Q: The target is the molybdopterin synthase sulfur carrier subunit: MKVKVLFFASCREMAGTKETSLELPGDSSSIAQLREHIVKKLPGLQPVAATVTLALNQEYLDPEQDAPLKEGDEVAFIPPISGG

The starting binder is this nanobody: ELQLVESGGGLVQAGGSLTVSCAASGRTFGIIYMGWSRQAPGKERELVAGILDGEFTLYADSVKGRFTISRDNAKNTLYLQMNSLKPEDTAMYYCAAAREYYLPGGGLSGTDYWGQGTQVTVSG

Modelled complex:
Amino acid sequence: MKVKVLFFASCREMAGTKETSLELPGDSSSIAQLREHIVKKLPGLQPVAATVTLALNQEYLDPEQDAPLKEGDEVAFIPPISGG
Amino acid sequence: ELQLVESGGGLVQAGGSLTVSCAASGRTFGIIYMGWSRQAPGKERELVAGILDGEFTLYADSVKGRFTISRDNAKNTLYLQMNSLKPEDTAMYYCAAAREYYLPGGGLSGTDYWGQGTQVTVSG
Repeated sequence: MKVKVLFFASCREMAGTKETSLELPGDSSSIAQLREHIVKKLPGLQPVAATVTLALNQEYLDPEQDAPLKEGDEVAFIPPISGG
Repeated sequence: ELQLVESGGGLVQAGGSLTVSCAASGRTFGIIYMGWSRQAPGKERELVAGILDGEFTLYADSVKGRFTISRDNAKNTLYLQMNSLKPEDTAMYYCAAAREYYLPGGGLSGTDYWGQGTQVTVSG
């Protein structure tokens, strides 16, 4: 499956791009898999990829939340926001 | 130093609408995030809505489709339009902002700023 990944602020600097398309295994891929695979594609994200807040289709994910991914999903890397 | 002042809270009937505002003043450059969080009595504070890099909007599942976040850059003012309000939306609503710093080791560190909050009470 293919998902769109967006980067903002210093995550964009680390990634070297504002967005990329990421290929993941079709039936077993989740947010956890995305965190793993994105570092392989964009090694500059190593410092943050395991812990950074993500949004799936413009909806915040909790820090511990894993979620299944589907073709065409959009995942945003949200720089550290200590809102609570 | 950056200051955030919320206004517009109040008492509203279920099904009603309310707009809360957050005026930002002082050192406003370098902010990567502005948004709203809320805390109901006896509950943990939760993220409600945010704007990243001034244009990318985010919502909690519980408010998606009912609340709209927006910003007036000329006035440095953040808005939250709340429609179809429910009693469970009753909470203190806090404006928040964050800057991002780059740590020497390649990590990220943000600095958070908070307003004092504005109370929204939704009666059934």

Where do they meet?

A: Numbering each chain sequentially, the binder's CDR2 lies across target strand residues L6, F8, A76 and I78, and pairs backbones with the target loop at Q58 and Y60. CDR3 reaches target S10 and the tail around P79 and S82, with CDR1 and the framework adding contacts. All structures and outcomes here are computed predictions rather than measurements.

Q: Each round is compared with the reference, the best design so far. What does L58V in CDR2 do?

A: Predicted binding is improved, and this becomes the reference. Leucine touches target Q58, Y60 and I78; valine keeps these and adds A55 and E59. A smaller side chain may let CDR2 settle closer to the target loop.

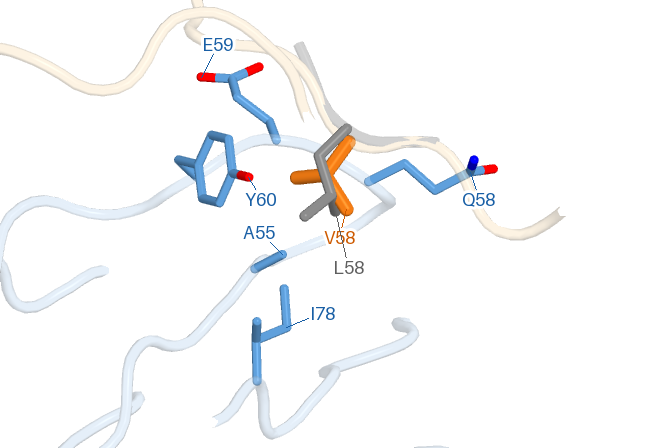
L58V by target A55, Q58, E59, Y60 and I78, with the old side chain gray, the new one orange and target residues blue. Dashes in these pictures mark polar contacts in a single prediction; only those that persist from model to model count as bonds in the text.

Q: And L108V in CDR3?

A: Predicted binding is essentially unchanged, so leucine stays. The contact moves from target E13 to S10, apparently an even trade along the helix.

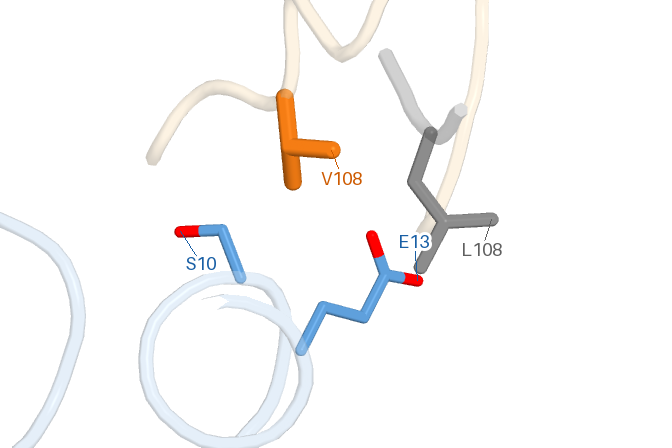
L108V near target S10 and E13, with the old binder overlaid on the new pose.

Q: What about I32V/F56Y, in CDR1 and CDR2?

A: The modelled interaction gets stronger, and both are carried forward. Binder position 32 touches target A9 either way. Tyrosine preserves the ring's contacts with target L6, F8, Q58 and A76, and its hydroxyl adds a hydrogen bond to E74. Binder Y102 also gains one to target E13. These bonds may help, but neither mutation can be credited alone.

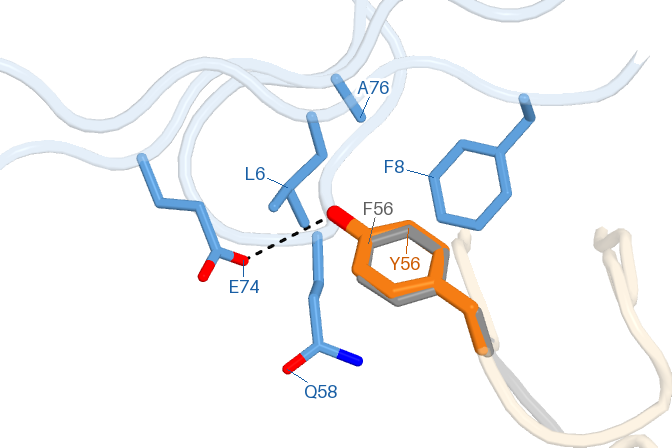
F56Y among target L6, F8, Q58, E74 and A76.

Q: How does L52V in CDR2 fare?

A: It leaves predicted binding about level and is not kept. Valine retains target F8 and I78 and adds P79, but binder D53 loses its salt bridge to target R12. Gains and losses may cancel.

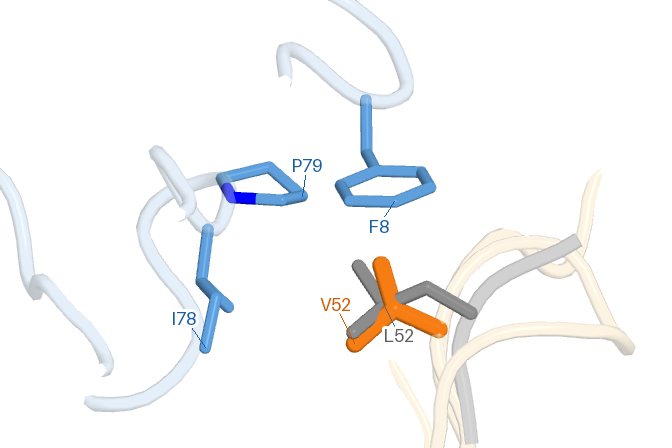
L52V beside target F8, I78 and P79.

Q: What happens with E100S in CDR3?

A: Predicted binding is sharply reduced, so glutamate stays. It rests against target A9 and S10, hydrogen bonding to both the backbone and side chain of S10. Serine makes no lasting contact, probably because it is too short to reach.

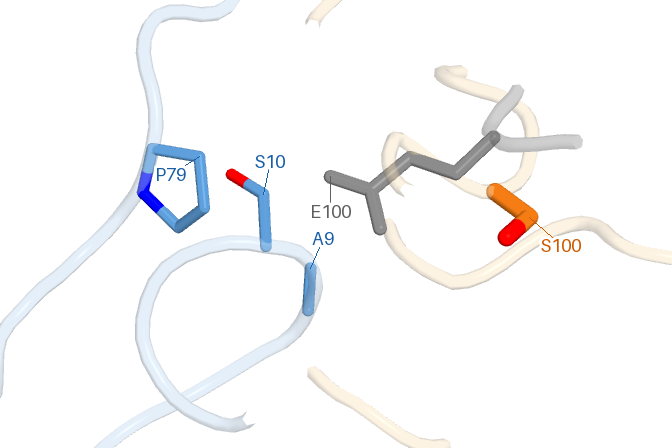
E100S with target A9, S10 and P79.

Q: And G50A/A96K, in CDR2 and CDR3?

A: The modelled interaction weakens, and both are dropped. Binder position 50 only grazes target Y60 either way, while lysine makes fuller contact with target I81 than alanine does. The contacts do not explain the decline.

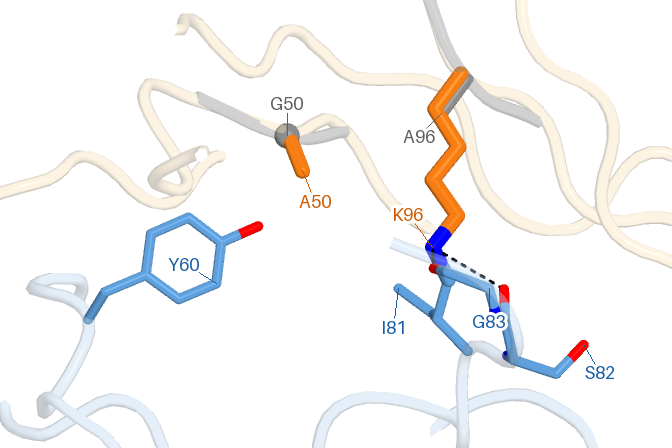
G50A/A96K with target Y60, I81, S82 and G83.

Q: What does Y59R do in CDR2?

A: Predicted binding holds steady, and the reference stands. Both residues hydrogen bond backbone to backbone with target Q58 and Y60, which probably explains why so different a side chain is tolerated.

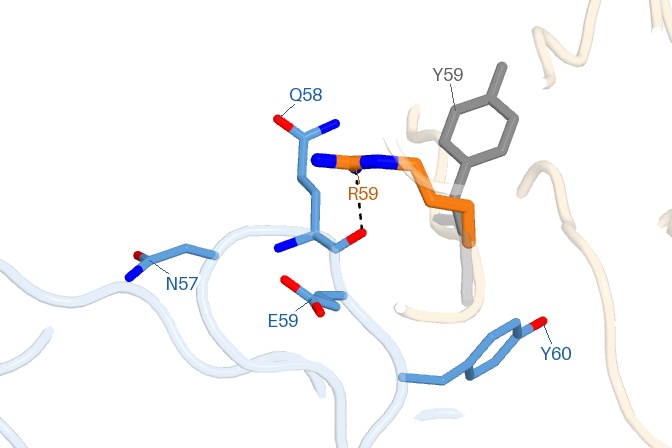
Y59R alongside target N57, Q58, E59 and Y60.

Q: What about A98L in CDR3?

A: This improves predicted binding and joins the reference. Alanine merely brushes target I81, whereas leucine reaches P79. Covering that nonpolar ring plausibly supplies the gain, even though binder Y56 loses its hydrogen bond to target E74.

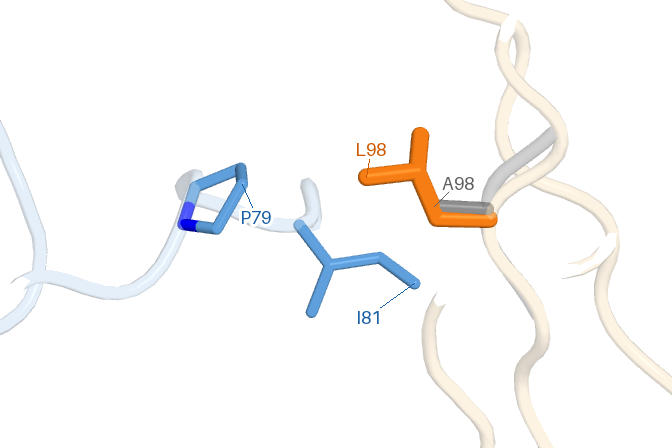
A98L near target P79 and I81.

Q: How does V58Y/D112A, in CDR2 and CDR3, fare?

A: The modelled interaction gets much weaker, so neither is kept. Tyrosine adds target F8, A76 and I78 but gives up E59, and binder Y33 loses its hydrogen bond to target Y60. Alanine forfeits the aspartate's hydrogen bond to target S82 and most of its contact with I81. Crowding in CDR2, a looser hold on the tail, or both could be responsible.

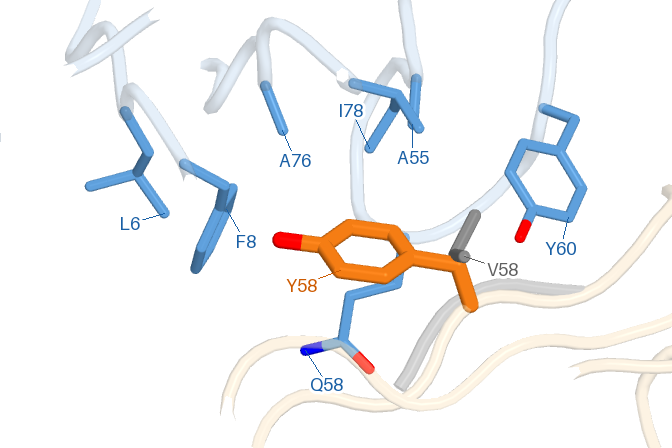
V58Y among target L6, F8, A55, Q58, Y60, A76 and I78.

Q: And L52V on the current reference?

A: Again predicted binding is unchanged, and leucine remains. Both side chains meet target F8 and I78, suggesting that either aliphatic residue suits this hydrophobic patch.

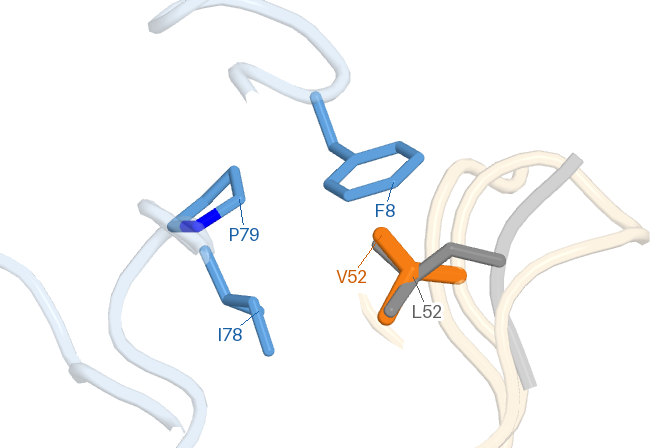
L52V with target F8, I78 and P79.

Q: What happens with L98F in CDR3?

A: Predicted binding is reduced, so leucine is retained. Phenylalanine keeps target P79 and adds I81, but binder Y102 loses its hydrogen bond to target E13. The larger, rigid ring may shift CDR3, offsetting the extra contact.

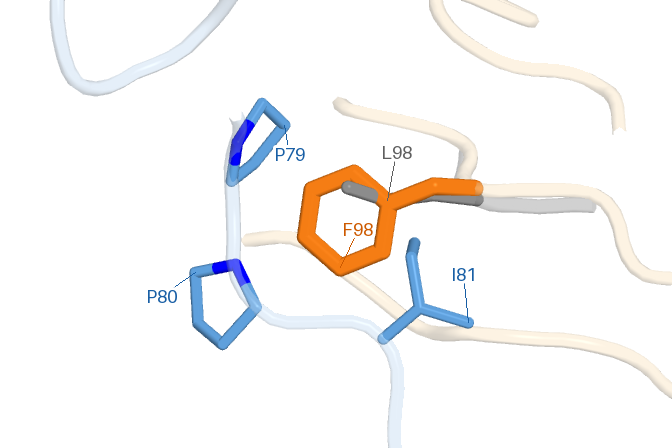
L98F beside target P79, P80 and I81.

Q: What does V32W/Y33V do in CDR1?

A: It weakens the modelled interaction and is set aside. Tryptophan only skims target A9, where valine sits closely. At binder position 33, valine keeps target I81 and adds P79, but has no hydroxyl to bond with Y60. Either loss could matter, and this round cannot separate them.

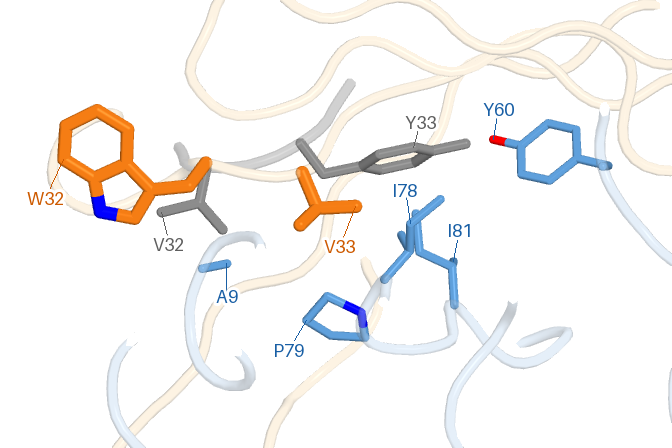
V32W/Y33V with target A9, Y60, I78, P79 and I81.

Q: What about V58A in CDR2?

A: There is no real change in predicted binding, so valine stays. Alanine keeps target Q58 and Y60 while losing A55 and E59. This suggests that valine's advantage over leucine owes more to compactness than to those added contacts.

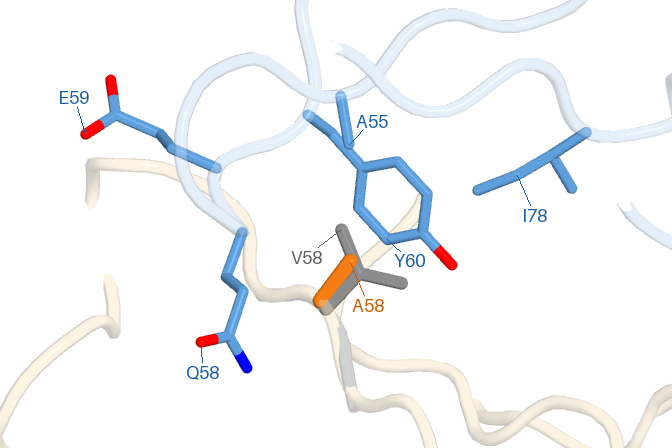
V58A by target A55, Q58, E59, Y60 and I78.

Q: And A97I/L108I, both in CDR3?

A: Predicted binding is reduced, and the reference stands. Binder position 97 has no consistent target contact before or after, and position 108 meets target S10 and E13 with either side chain. These contacts leave the result unexplained.

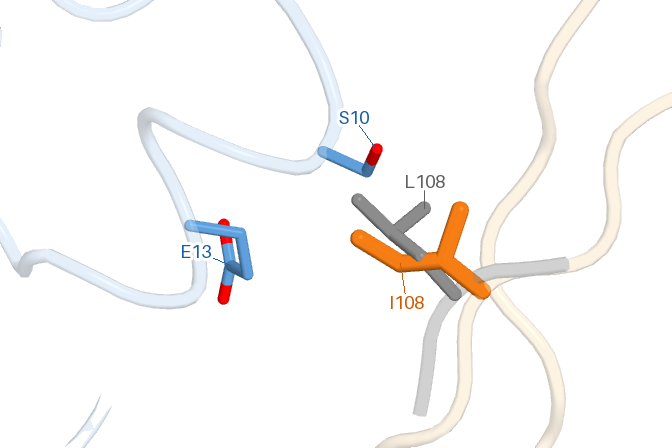
L108I near target S10 and E13.

Q: How does D53G in CDR2 fare?

A: The modelled interaction gets weaker, so aspartate is kept. It lies against target F8 and forms a salt bridge with R12, whereas glycine scarcely reaches F8 and has no charge. Those losses, perhaps with added loop flexibility, are the likely cause.

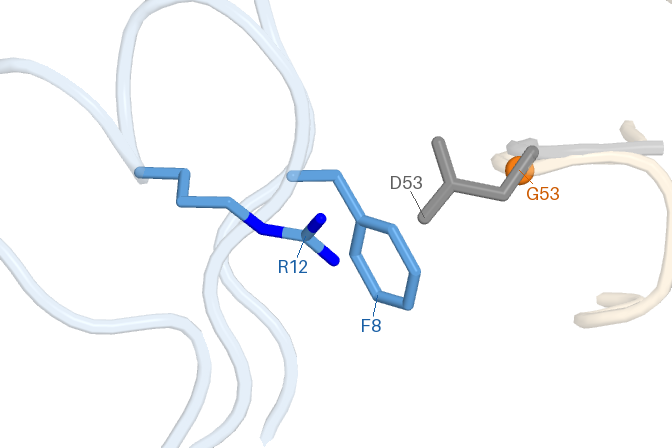
D53G beside target F8 and R12.

Q: What happens with Y56V in CDR2?

A: Predicted binding falls steeply, and tyrosine stays. Its ring spans target L6, F8, Q58 and A76, while valine reaches only F8. Binder T57 and K64 also lose hydrogen bonds to target Q58 and N57, respectively. A broad ring seems both to cover the sheet and to steady the binder against the adjoining loop.

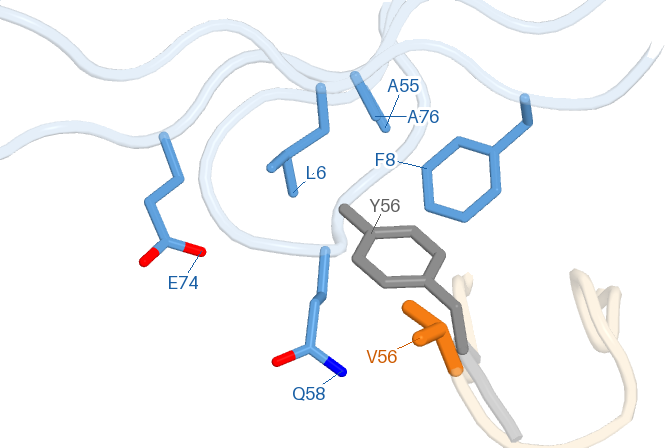
Y56V among target L6, F8, A55, Q58, E74 and A76.

Q: Which design ranks best overall?

A: The variant carrying I32V/F56Y/L58V/A98L, whose predicted binding is greatly improved over the start and whose interface is modelled with confidence. Its sequence is: ELQLVESGGGLVQAGGSLTVSCAASGRTFGIVYMGWSRQAPGKERELVAGILDGEYTVYADSVKGRFTISRDNAKNTLYLQMNSLKPEDTAMYYCAALREYYLPGGGLSGTDYWGQGTQVTVSG

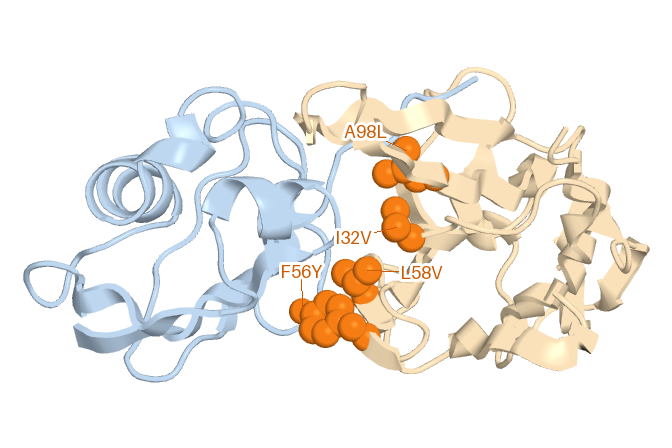
The whole complex, with the target pale blue, the binder pale orange and the side chains of I32V/F56Y/L58V/A98L as orange spheres.

Q: What does this target want from a binder?

A: In CDR2, the predictions favor an aromatic ring at 56 over target L6, F8 and A76, a small side chain such as valine or alanine at 58, and aspartate at 53 facing target R12. Binder position 52 accepts leucine or valine, and 59, which pairs through its backbone, accepts tyrosine or arginine. In CDR3, they favor glutamate at 100 to reach target S10, and a medium hydrophobic residue at 98 against target P79, with leucine ahead of both alanine and phenylalanine.

They argue against shortening binder D53, Y56 or E100. Less certainly, since the evidence comes from paired mutations, they favor keeping the hydrogen bonding of binder Y33 and D112 and avoiding large rings at 32 and 58. Side chains sized to their site appear to matter more than extra contacts.